# Computed mutation effects in a 66-residue minibinder against a bacterial SCP domain-containing protein

The target is an SCP domain-containing protein from Bacteroidota; the sequence used may be one domain of a longer protein. SCP domains belong to the widespread CAP superfamily.

Target sequence: MIKGLTLSLYLLATVSLLAQDQEQEVFALLNAVRTDPQKFSDTYVLPYIKENGLEKNRYAKSLLQDLKQTKPMGALQVADALTKVARYHAKDMGTTGSIGHESTDGTPFHIRVRTQSKAQGMIAENCAYGQTSALDFVMQLLIDDGIESLGHRKNILEPKYQWIGIAIEPHKTYRTNCVMDFAERF

The binder is a minibinder of 66 residues.

Starting binder sequence: MRVRTNDGIRRVTYFDRKRRGDLYEYVLELEDKDRNVTALDFLTDKEKFSEVKVKEGDFEITSYLD

The two are predicted to dock like this:
Amino acid sequence: MIKGLTLSLYLLATVSLLAQDQEQEVFALLNAVRTDPQKFSDTYVLPYIKENGLEKNRYAKSLLQDLKQTKPMGALQVADALTKVARYHAKDMGTTGSIGHESTDGTPFHIRVRTQSKAQGMIAENCAYGQTSALDFVMQLLIDDGIESLGHRKNILEPKYQWIGIAIEPHKTYRTNCVMDFAERF
Amino acid sequence: MRVRTNDGIRRVTYFDRKRRGDLYEYVLELEDKDRNVTALDFLTDKEKFSEVKVKEGDFEITSYLD
């Protein structure tokens, strides 16, 4: 009885910490690529390319090349209000099975972010779907496979952004989704 | 409406202009062909959007299309 209860509480606490840690790990990885792009490339991108058979993928190769040319930039800071906005959108998309930047009620991205967070200046949003780990979410957005504009990679590597909110929520179509809201000023 | 940026061609998916004394405040949402979004909020002395030249960090509007 007592040993069984202790194991159950231990398992519940461990699962809760892992769920919280995923958003924190995404945040850490984003700042790793921003503050030391070459070290991030050597530590994470090269092994990831090898493990996933991406050596011939032109988007993965362009990431390697871009990170060689990327100067270290400032770390992002978390704004709680941006995290709440990102979570609102991640839940909205996840519960409806929708994708994109527009709320299901038709509210445009910038109205949602500015009215709920009071973010100022330049703002942008990355949305990623279907990954099970923080590294997979970050690499999906950095490699940006099939996205010719490389818009998600460019948002991550934009030195003007100083503030971020990150949320990961269930998604009924893609299992998970991750929303990242970037702001120049807060 | 479309604009050329340093980051490629974007659709203007939201536009608002409000007078602020002798200046105009523009609020824009710009979407690229892959549906990446950036929003800008800036002041200018230009009442006509076609005459606005914007540079916000590394993001720049350099010409106006249709």

The site on the target combines several surfaces. A helix presents Phe109 and His110, and the loop holding Met122 leads into a strand that begins near Ile123. Another loop, Ile147 to Ser149, offers polar groups and the charge of Glu148. A second helix contributes Gly151 and Lys154, while Glu158 and Glu184 add negative charge at the edge.

In the starting design, binder strand 4 crossed the middle of this site. Binder Val37 lay against target His101 and Phe109, binder Ala39 paired backbone to backbone with target Ile123, and binder Leu40 touched target Met122. Around them, binder Asp7 formed a salt bridge with target Lys154, and binder Lys33 formed one with target Glu148.

All structures were modelled, and every effect on binding described here is a computed estimate, not a laboratory measurement. Each design was compared with the running best, which at first was the starting design.

## 1. Lys33→Pro and Asn36→Asp

The first design changed binder Lys33, in a loop, to proline and binder Asn36, in strand 4, to aspartate. Together the mutations were predicted to be damaging, and the starting design remained the running best.

Before the change, Lys33 formed a salt bridge with target Glu148, while Asn36 hydrogen-bonded to target Ser149 and lay against target Gly151. Neither new side chain could be placed reliably, so their contacts are unknown. Proline carries no charge and cannot replace the salt bridge to Glu148, which may explain part of the loss. The share due to each mutation cannot be separated.

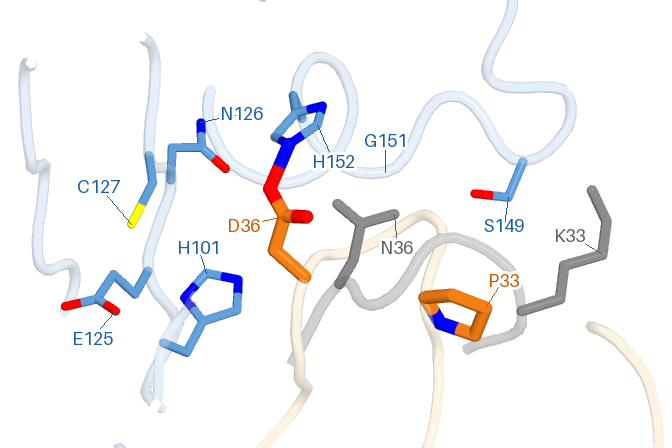
Close-up of Lys33→Pro and Asn36→Asp, with the old side chains in gray, the new ones in orange and the target's residues, including His101, Ser149, Gly151 and His152, in blue. In every panel, a dashed line is a polar contact in that particular model; the description keeps to bonds found in a majority of the models.

## 2. Asp7→Trp and Glu29→Asp

Here binder Asp7, in a loop, became tryptophan, and binder Glu29, in strand 3, became aspartate. Predicted affinity decreased, and neither mutation was carried forward.

Asp7 had formed a salt bridge with target Lys154, and Glu29 had hydrogen-bonded to target His110 and rested against it. The model gave no dependable position for either replacement. Tryptophan is neutral, so it could not pair with the positive charge of Lys154; this is a plausible contributor. Aspartate keeps the negative charge of Glu29 on a shorter side chain, but its separate effect is unresolved.

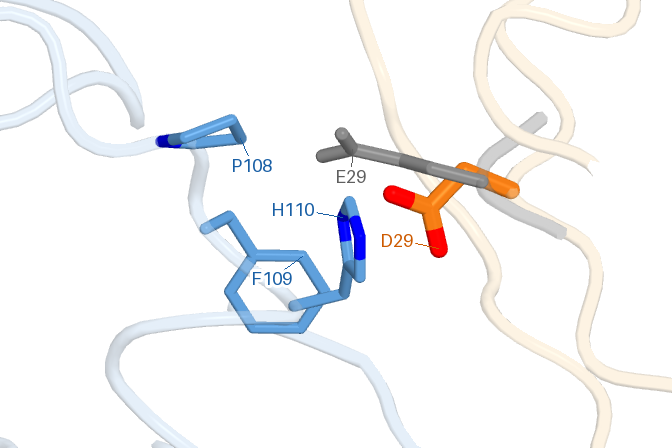
Close-up of Glu29→Asp, with target residues Pro108, Phe109 and His110.

## 3. Asp16→Asn

This design carried a single mutation in strand 2, replacing binder Asp16 with asparagine. It was computed to be unfavorable, and the running best stayed as it was.

Asp16 had no steady contact with the target, and Asn16 was not placed with confidence. The mutation removes a negative charge while nearly preserving size, but nothing in the contacts explains why that should matter. The effect may arise within the binder or from uncertainty in the prediction.

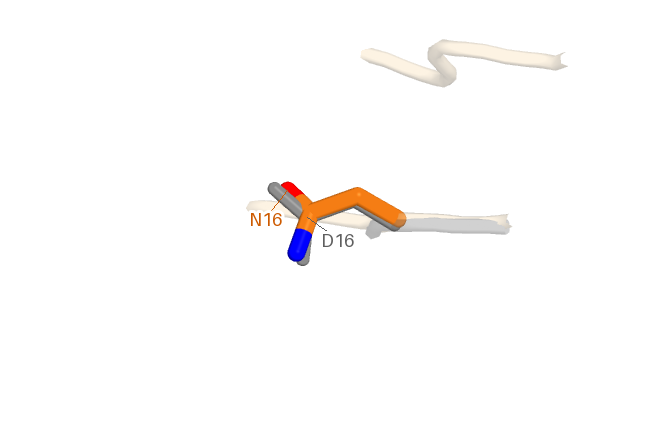
Close-up of Asp16→Asn, where no target residue is close enough to be drawn.

## 4. Thr38→Ile and Asp58→Ser

Two binder positions changed: Thr38, in strand 4, to isoleucine and Asp58, in a loop, to serine. The pair was predicted to be strongly advantageous. This design became the running best, and both mutations were carried forward.

Thr38 had rested against target Met122. Ile38 made only light contact, but with a wider group of target residues: Phe109, Met122, Ile123, Ala124, Asn155 and Tyr161. Asp58 had sat near the like charge of target Glu158, whereas Ser58 hydrogen-bonded to that residue through both its backbone and its side chain.

Elsewhere, the side chain of binder Glu29 gained a hydrogen bond to the backbone of target His110, and binder Phe59 lost its contact with target Met122. Removing the repulsion at Glu158 probably helped, but the two mutations were not tested apart, so the large gain belongs to the pair.

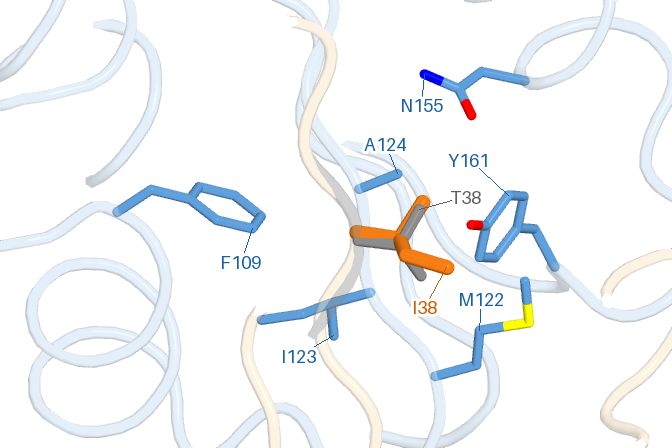
Close-up of Thr38→Ile, with target residues Phe109, Met122, Ile123, Ala124, Asn155 and Tyr161.

## 5. Ala39→Tyr and Asp41→Gln

The next design altered two more strand 4 positions of the binder, Ala39 to tyrosine and Asp41 to glutamine. Predicted affinity fell sharply, and the running best was kept.

In the running best, Ala39 paired backbone to backbone with target Ile123 and also touched its side chain, while Asp41 lay against target Gly121. Neither replacement had a trustworthy modelled position. Tyrosine is much larger than alanine and may have been too bulky beside Ile123. Glutamine also removed the charge of Asp41, so the cause cannot be assigned to one position.

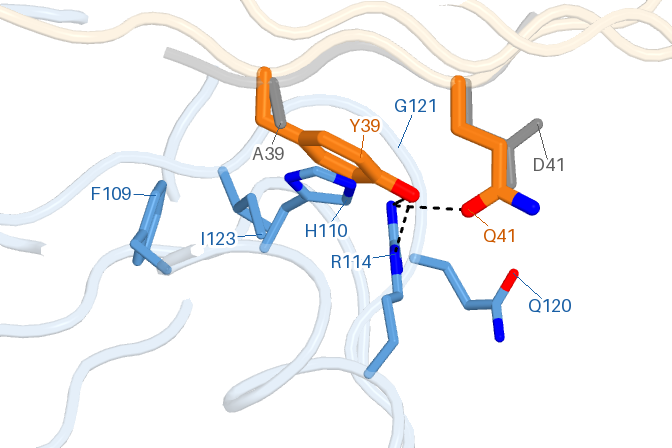
Close-up of Ala39→Tyr and Asp41→Gln, with target residues including Phe109, His110, Arg114, Gly121 and Ile123.

## 6. Asn36→Gln

Binder Asn36, in strand 4, was changed alone, to glutamine. The design ranked lower in the predictions, and Asn36 was retained.

In the running best, Asn36 hydrogen-bonded to target Ser149 and His152 and lay against Gly151. Gln36 kept the hydrogen bond to His152 and touched both Gly151 and His152, but no longer bonded to Ser149. Binder Ile38 gained contact with target Met122, which did not make up the difference. Glutamine has the same amide group on a longer side chain, so the added length may have cost the Ser149 interaction.

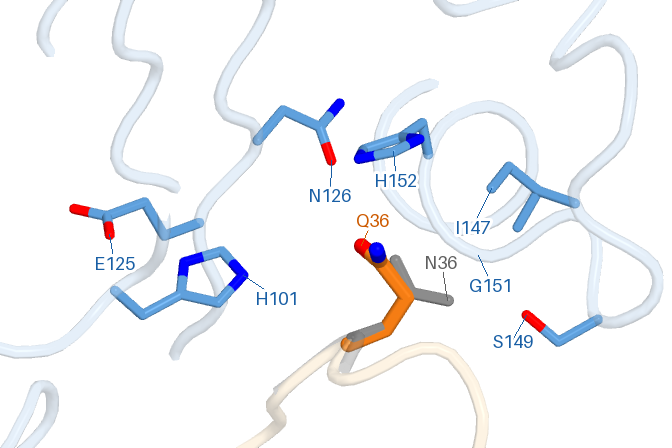
Close-up of Asn36→Gln, with target residues including Ser149, Gly151 and His152.

## 7. Ala39→Met and Glu56→Gln

This design replaced binder Ala39, in strand 4, with methionine and binder Glu56, in a loop, with glutamine. The combination was computed to be favorable; it became the new running best, with both mutations retained.

Ala39 had touched target Ile123. Met39 kept the backbone pairing with Ile123 and reached target Phe109, His110 and Arg114. Glu56 had formed a salt bridge with target Lys160 but also sat near the like charge of target Glu184; Gln56 instead lay against target Met122.

Other contacts shifted too. Binder Val27 met target Arg114, and binder Arg35 formed a salt bridge with target Glu102, although binder Glu31 now sat near that same negative charge. Binder Glu29 lost its side-chain packing with His110. The longer, nonpolar methionine probably contributed through its added contacts, but the gain cannot be divided between the two mutations.

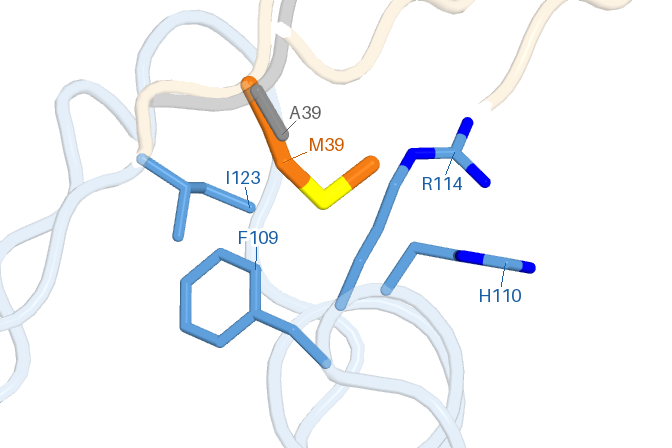
Close-up of Ala39→Met, with target residues Phe109, His110, Arg114 and Ile123.

## 8. Leu40→Phe

Binder Leu40, also in strand 4, was replaced with phenylalanine. This single mutation was predicted to be severely damaging, so Leu40 remained.

Leu40 had made a nonpolar contact with target Met122. Phe40 could not be positioned with confidence. Since phenylalanine is also nonpolar, loss of greasy character is not the explanation; its larger, rigid ring may simply fit this spot poorly.

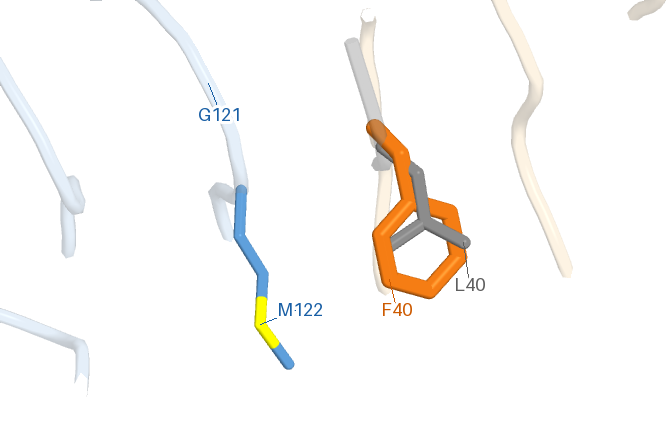
Close-up of Leu40→Phe, with target residues Gly121 and Met122.

## 9. Val37→Ala

In this design, binder Val37 of strand 4 became alanine. Predicted affinity dropped by a large margin, and the running best did not change.

Val37 had sat against target His101 and Phe109. The modelled position of Ala37 was not dependable, so its contacts cannot be described. Alanine is nonpolar too, but smaller, and would offer less surface to these two target residues. That lost bulk is a likely reason for the decline.

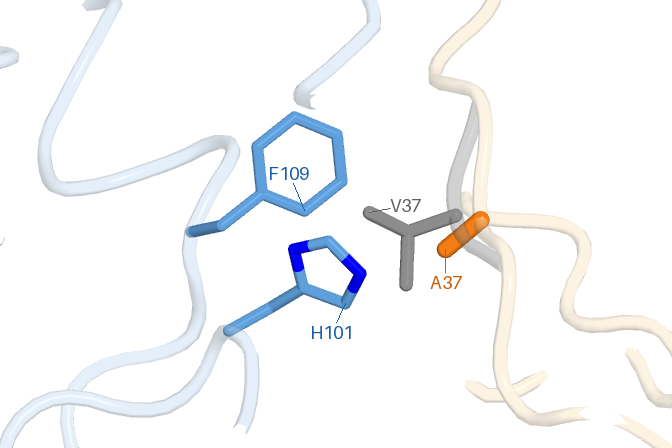
Close-up of Val37→Ala, with target residues His101 and Phe109.

## 10. Asp7→Glu and Arg35→Gln

Binder Asp7, in a loop, was changed to glutamate, together with Arg35→Gln in strand 4. The pair ranked far lower in the predictions, and neither mutation was kept.

At this stage Asp7 made only slight contact with target Lys154. Arg35 hydrogen-bonded to target His101 through its backbone and formed a salt bridge with target Glu102. Neither new side chain had a reliable position. Glutamine is uncharged and could not preserve the salt bridge to Glu102, which may account for some of the loss. Glutamate retains the charge of Asp7, but its effect was not isolated.

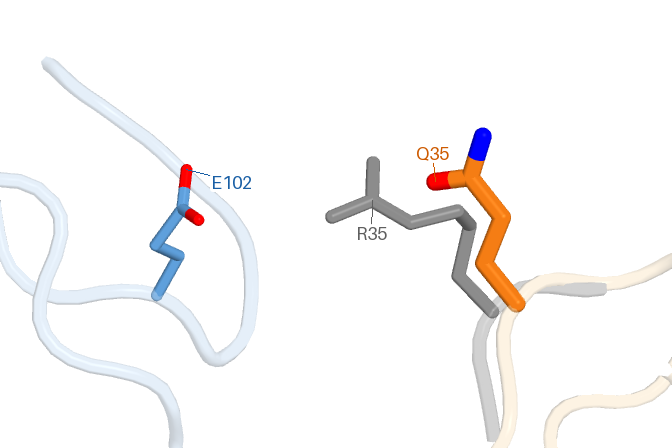
Close-up of Arg35→Gln, with target residue Glu102.

## 11. Ser58→Tyr

The loop residue Ser58 of the binder was replaced with tyrosine. The mutation was computed to be strongly unfavorable, leaving the running best in place.

Ser58 had hydrogen-bonded to target Glu158 through both backbone and side chain. No credible placement emerged for Tyr58. Tyrosine retains a hydroxyl group but adds a large aromatic ring, so the problem is more likely size than a lack of polarity.

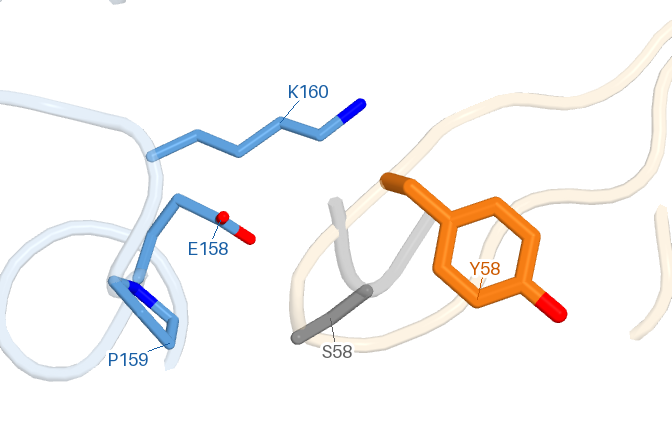
Close-up of Ser58→Tyr, with target residues Glu158, Pro159 and Lys160.

## 12. Leu40→Tyr

Position 40 in binder strand 4 was changed again, this time from leucine to tyrosine. A large decrease in predicted affinity followed, and Leu40 was retained.

The running best still had Leu40 against target Met122, while Tyr40 lacked a dependable modelled position. As with phenylalanine here, an aromatic ring replaced a compact branched side chain. The two results together suggest that ring size or shape is poorly suited to this position, with or without a hydroxyl group.

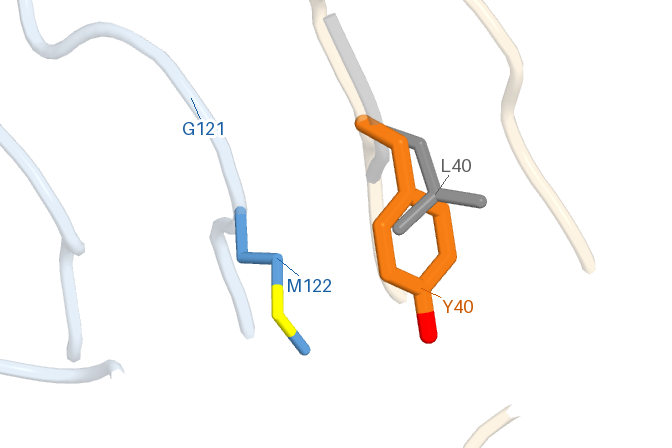
Close-up of Leu40→Tyr, the variant laid onto the earlier design's pose, with target residues Gly121 and Met122.

## 13. Val37→Leu and Ile38→Met

Two neighboring residues in binder strand 4 changed, Val37 to leucine and Ile38 to methionine. Together they were predicted to be highly damaging, and both original residues stayed in the running best.

Val37 had contacted target His101 and Phe109, and Ile38 had contacted target Met122. Neither replacement could be located with confidence. All four side chains are nonpolar, so polarity does not explain the result; the altered size and shape may. Which substitution did more harm remains unknown.

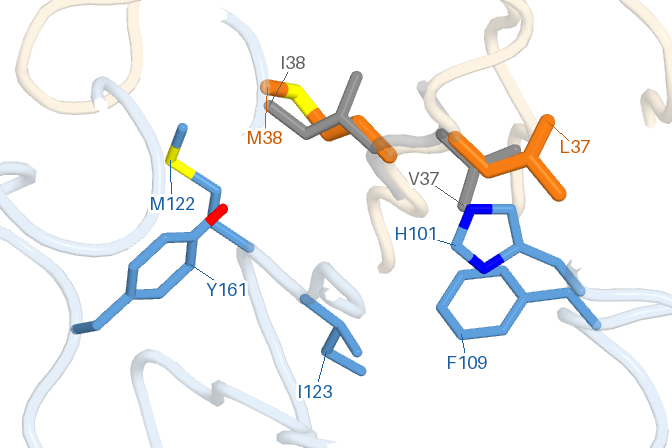
Close-up of Val37→Leu and Ile38→Met, with target residues His101, Phe109, Met122, Ile123 and Tyr161.

## 14. Asp7→Gln and Met39→Gln

This design placed glutamine at two binder positions, replacing Asp7 in a loop and Met39 in strand 4. It ranked far lower in the predictions, and neither change was carried forward.

Asp7 had touched target Lys154 only lightly. Met39 had covered target Phe109, His110 and Arg114 while pairing through its backbone with Ile123. The model was not confident about either glutamine. Glutamine is polar, which may suit the nonpolar side of the Met39 environment poorly; it also removes the charge of Asp7. The pair does not show which loss mattered more.

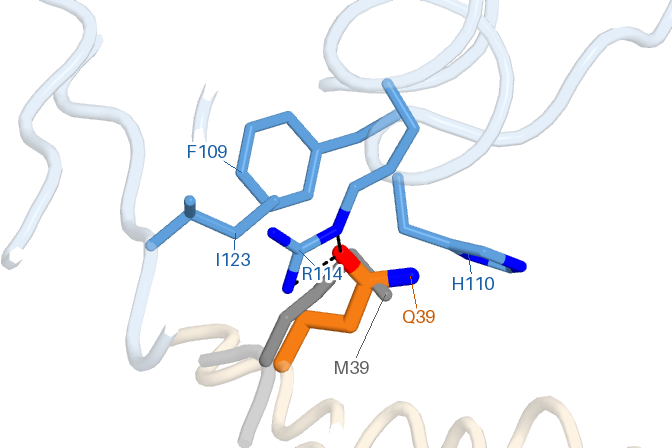
Close-up of Met39→Gln, with target residues Phe109, His110, Arg114 and Ile123.

## 15. Phe59→Tyr

Binder Phe59, in a loop, was replaced with tyrosine. The mutation was predicted to be advantageous, and the resulting design became the running best with Tyr59 carried forward.

Phe59 had no steady contact with the target, whereas Tyr59 rested against target Met122. Several unchanged binder residues also gained interactions: Asp7 formed a salt bridge with target Lys154, Asn36 hydrogen-bonded to target His152, and Met39 touched target Ile123.

Tyrosine keeps the aromatic ring and adds a polar hydroxyl group, which may be better suited to this loop. The contacts do not show how that one group would produce the wider changes.

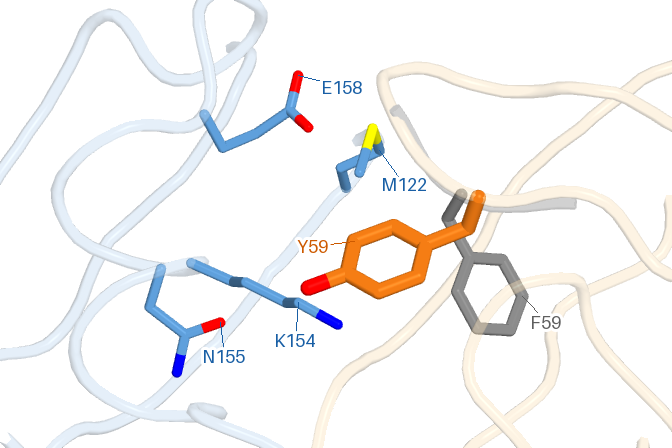
Close-up of Phe59→Tyr, with target residues Met122, Lys154, Asn155 and Glu158.

## 16. Asp7→Leu

Binder Asp7 was changed by itself, to leucine. Predicted affinity decreased greatly, and the running best kept Asp7.

Asp7 had formed a salt bridge with target Lys154. Leu7 still touched Lys154, but its neutral side chain could not maintain the charge pairing. Because this was the only mutation, the result supports the inference that a negative charge here is worth more than nonpolar contact alone.

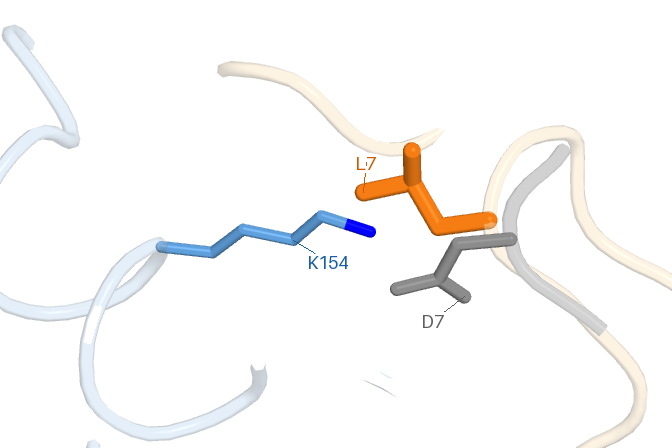
Close-up of Asp7→Leu, with target residue Lys154.

## 17. Gln56→Arg

Binder Gln56, in a loop, was replaced with arginine. The change was predicted to be tolerated, with a rank about equal to that of the running best, which therefore kept Gln56.

Both side chains lay against target Met122. Arg56 added a salt bridge with target Glu184 but came near the like charges of target Lys160 and Arg185. Binder Asp41 also shifted its relationships, forming a salt bridge with Arg185 while sitting near the negative charge of Glu184. These attractions and repulsions may have roughly cancelled.

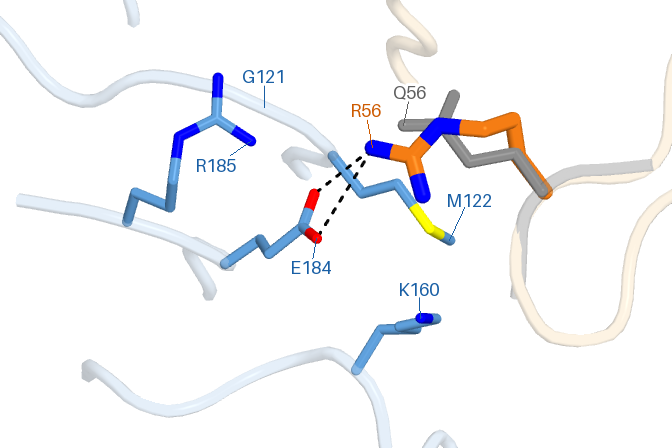
Close-up of Gln56→Arg, with target residues Gly121, Met122, Lys160, Glu184 and Arg185.

## The final design

The best design overall was the one that introduced Tyr59. Relative to the start, it carries Thr38→Ile, Ala39→Met, Glu56→Gln, Asp58→Ser and Phe59→Tyr, and it was predicted to bind far better. Its interface was modelled with confidence, though whether it binds in reality is unknown.

Final binder sequence: MRVRTNDGIRRVTYFDRKRRGDLYEYVLELEDKDRNVIMLDFLTDKEKFSEVKVKQGSYEITSYLD

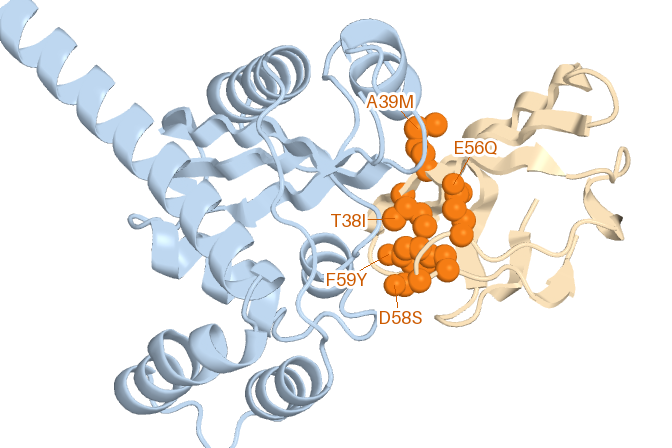
The whole final complex, with the target in pale blue, the binder in pale orange and the side chains that differ from the start as orange spheres.

## What this target wants from a binder

The predictions favor a strand with closely fitted nonpolar side chains across the center of the site. At binder position 37, valine suits target His101 and Phe109; alanine alone was much worse, and leucine failed in a pair. At position 40, leucine suits target Met122, and both aromatic replacements were strongly disfavored. Isoleucine at 38 and methionine at 39 belong to the best design, but each arrived with a partner, so their individual value is less certain.

Around that center, charge and polarity should match the target. Aspartate at position 7 is favored opposite Lys154, and leucine showed the cost of losing its charge. Asparagine at 36 is favored over the longer glutamine near Ser149 and His152. Small, polar serine at 58 suits Glu158; tyrosine there was much worse, and the original aspartate placed like charges together. Tyrosine is favored over phenylalanine at 59, while glutamine and arginine are about equal at 56.

Binder Lys33, Glu29, Arg35 and Asp41 make plausible polar or charged contacts, but they were changed only alongside other residues, so their separate importance is unresolved. Asp16 is best left alone, even though its contacts do not say why. Overall, the predictions advise against bulky rings at 40 and 58, lost charge at 7, and trimmed bulk at 37.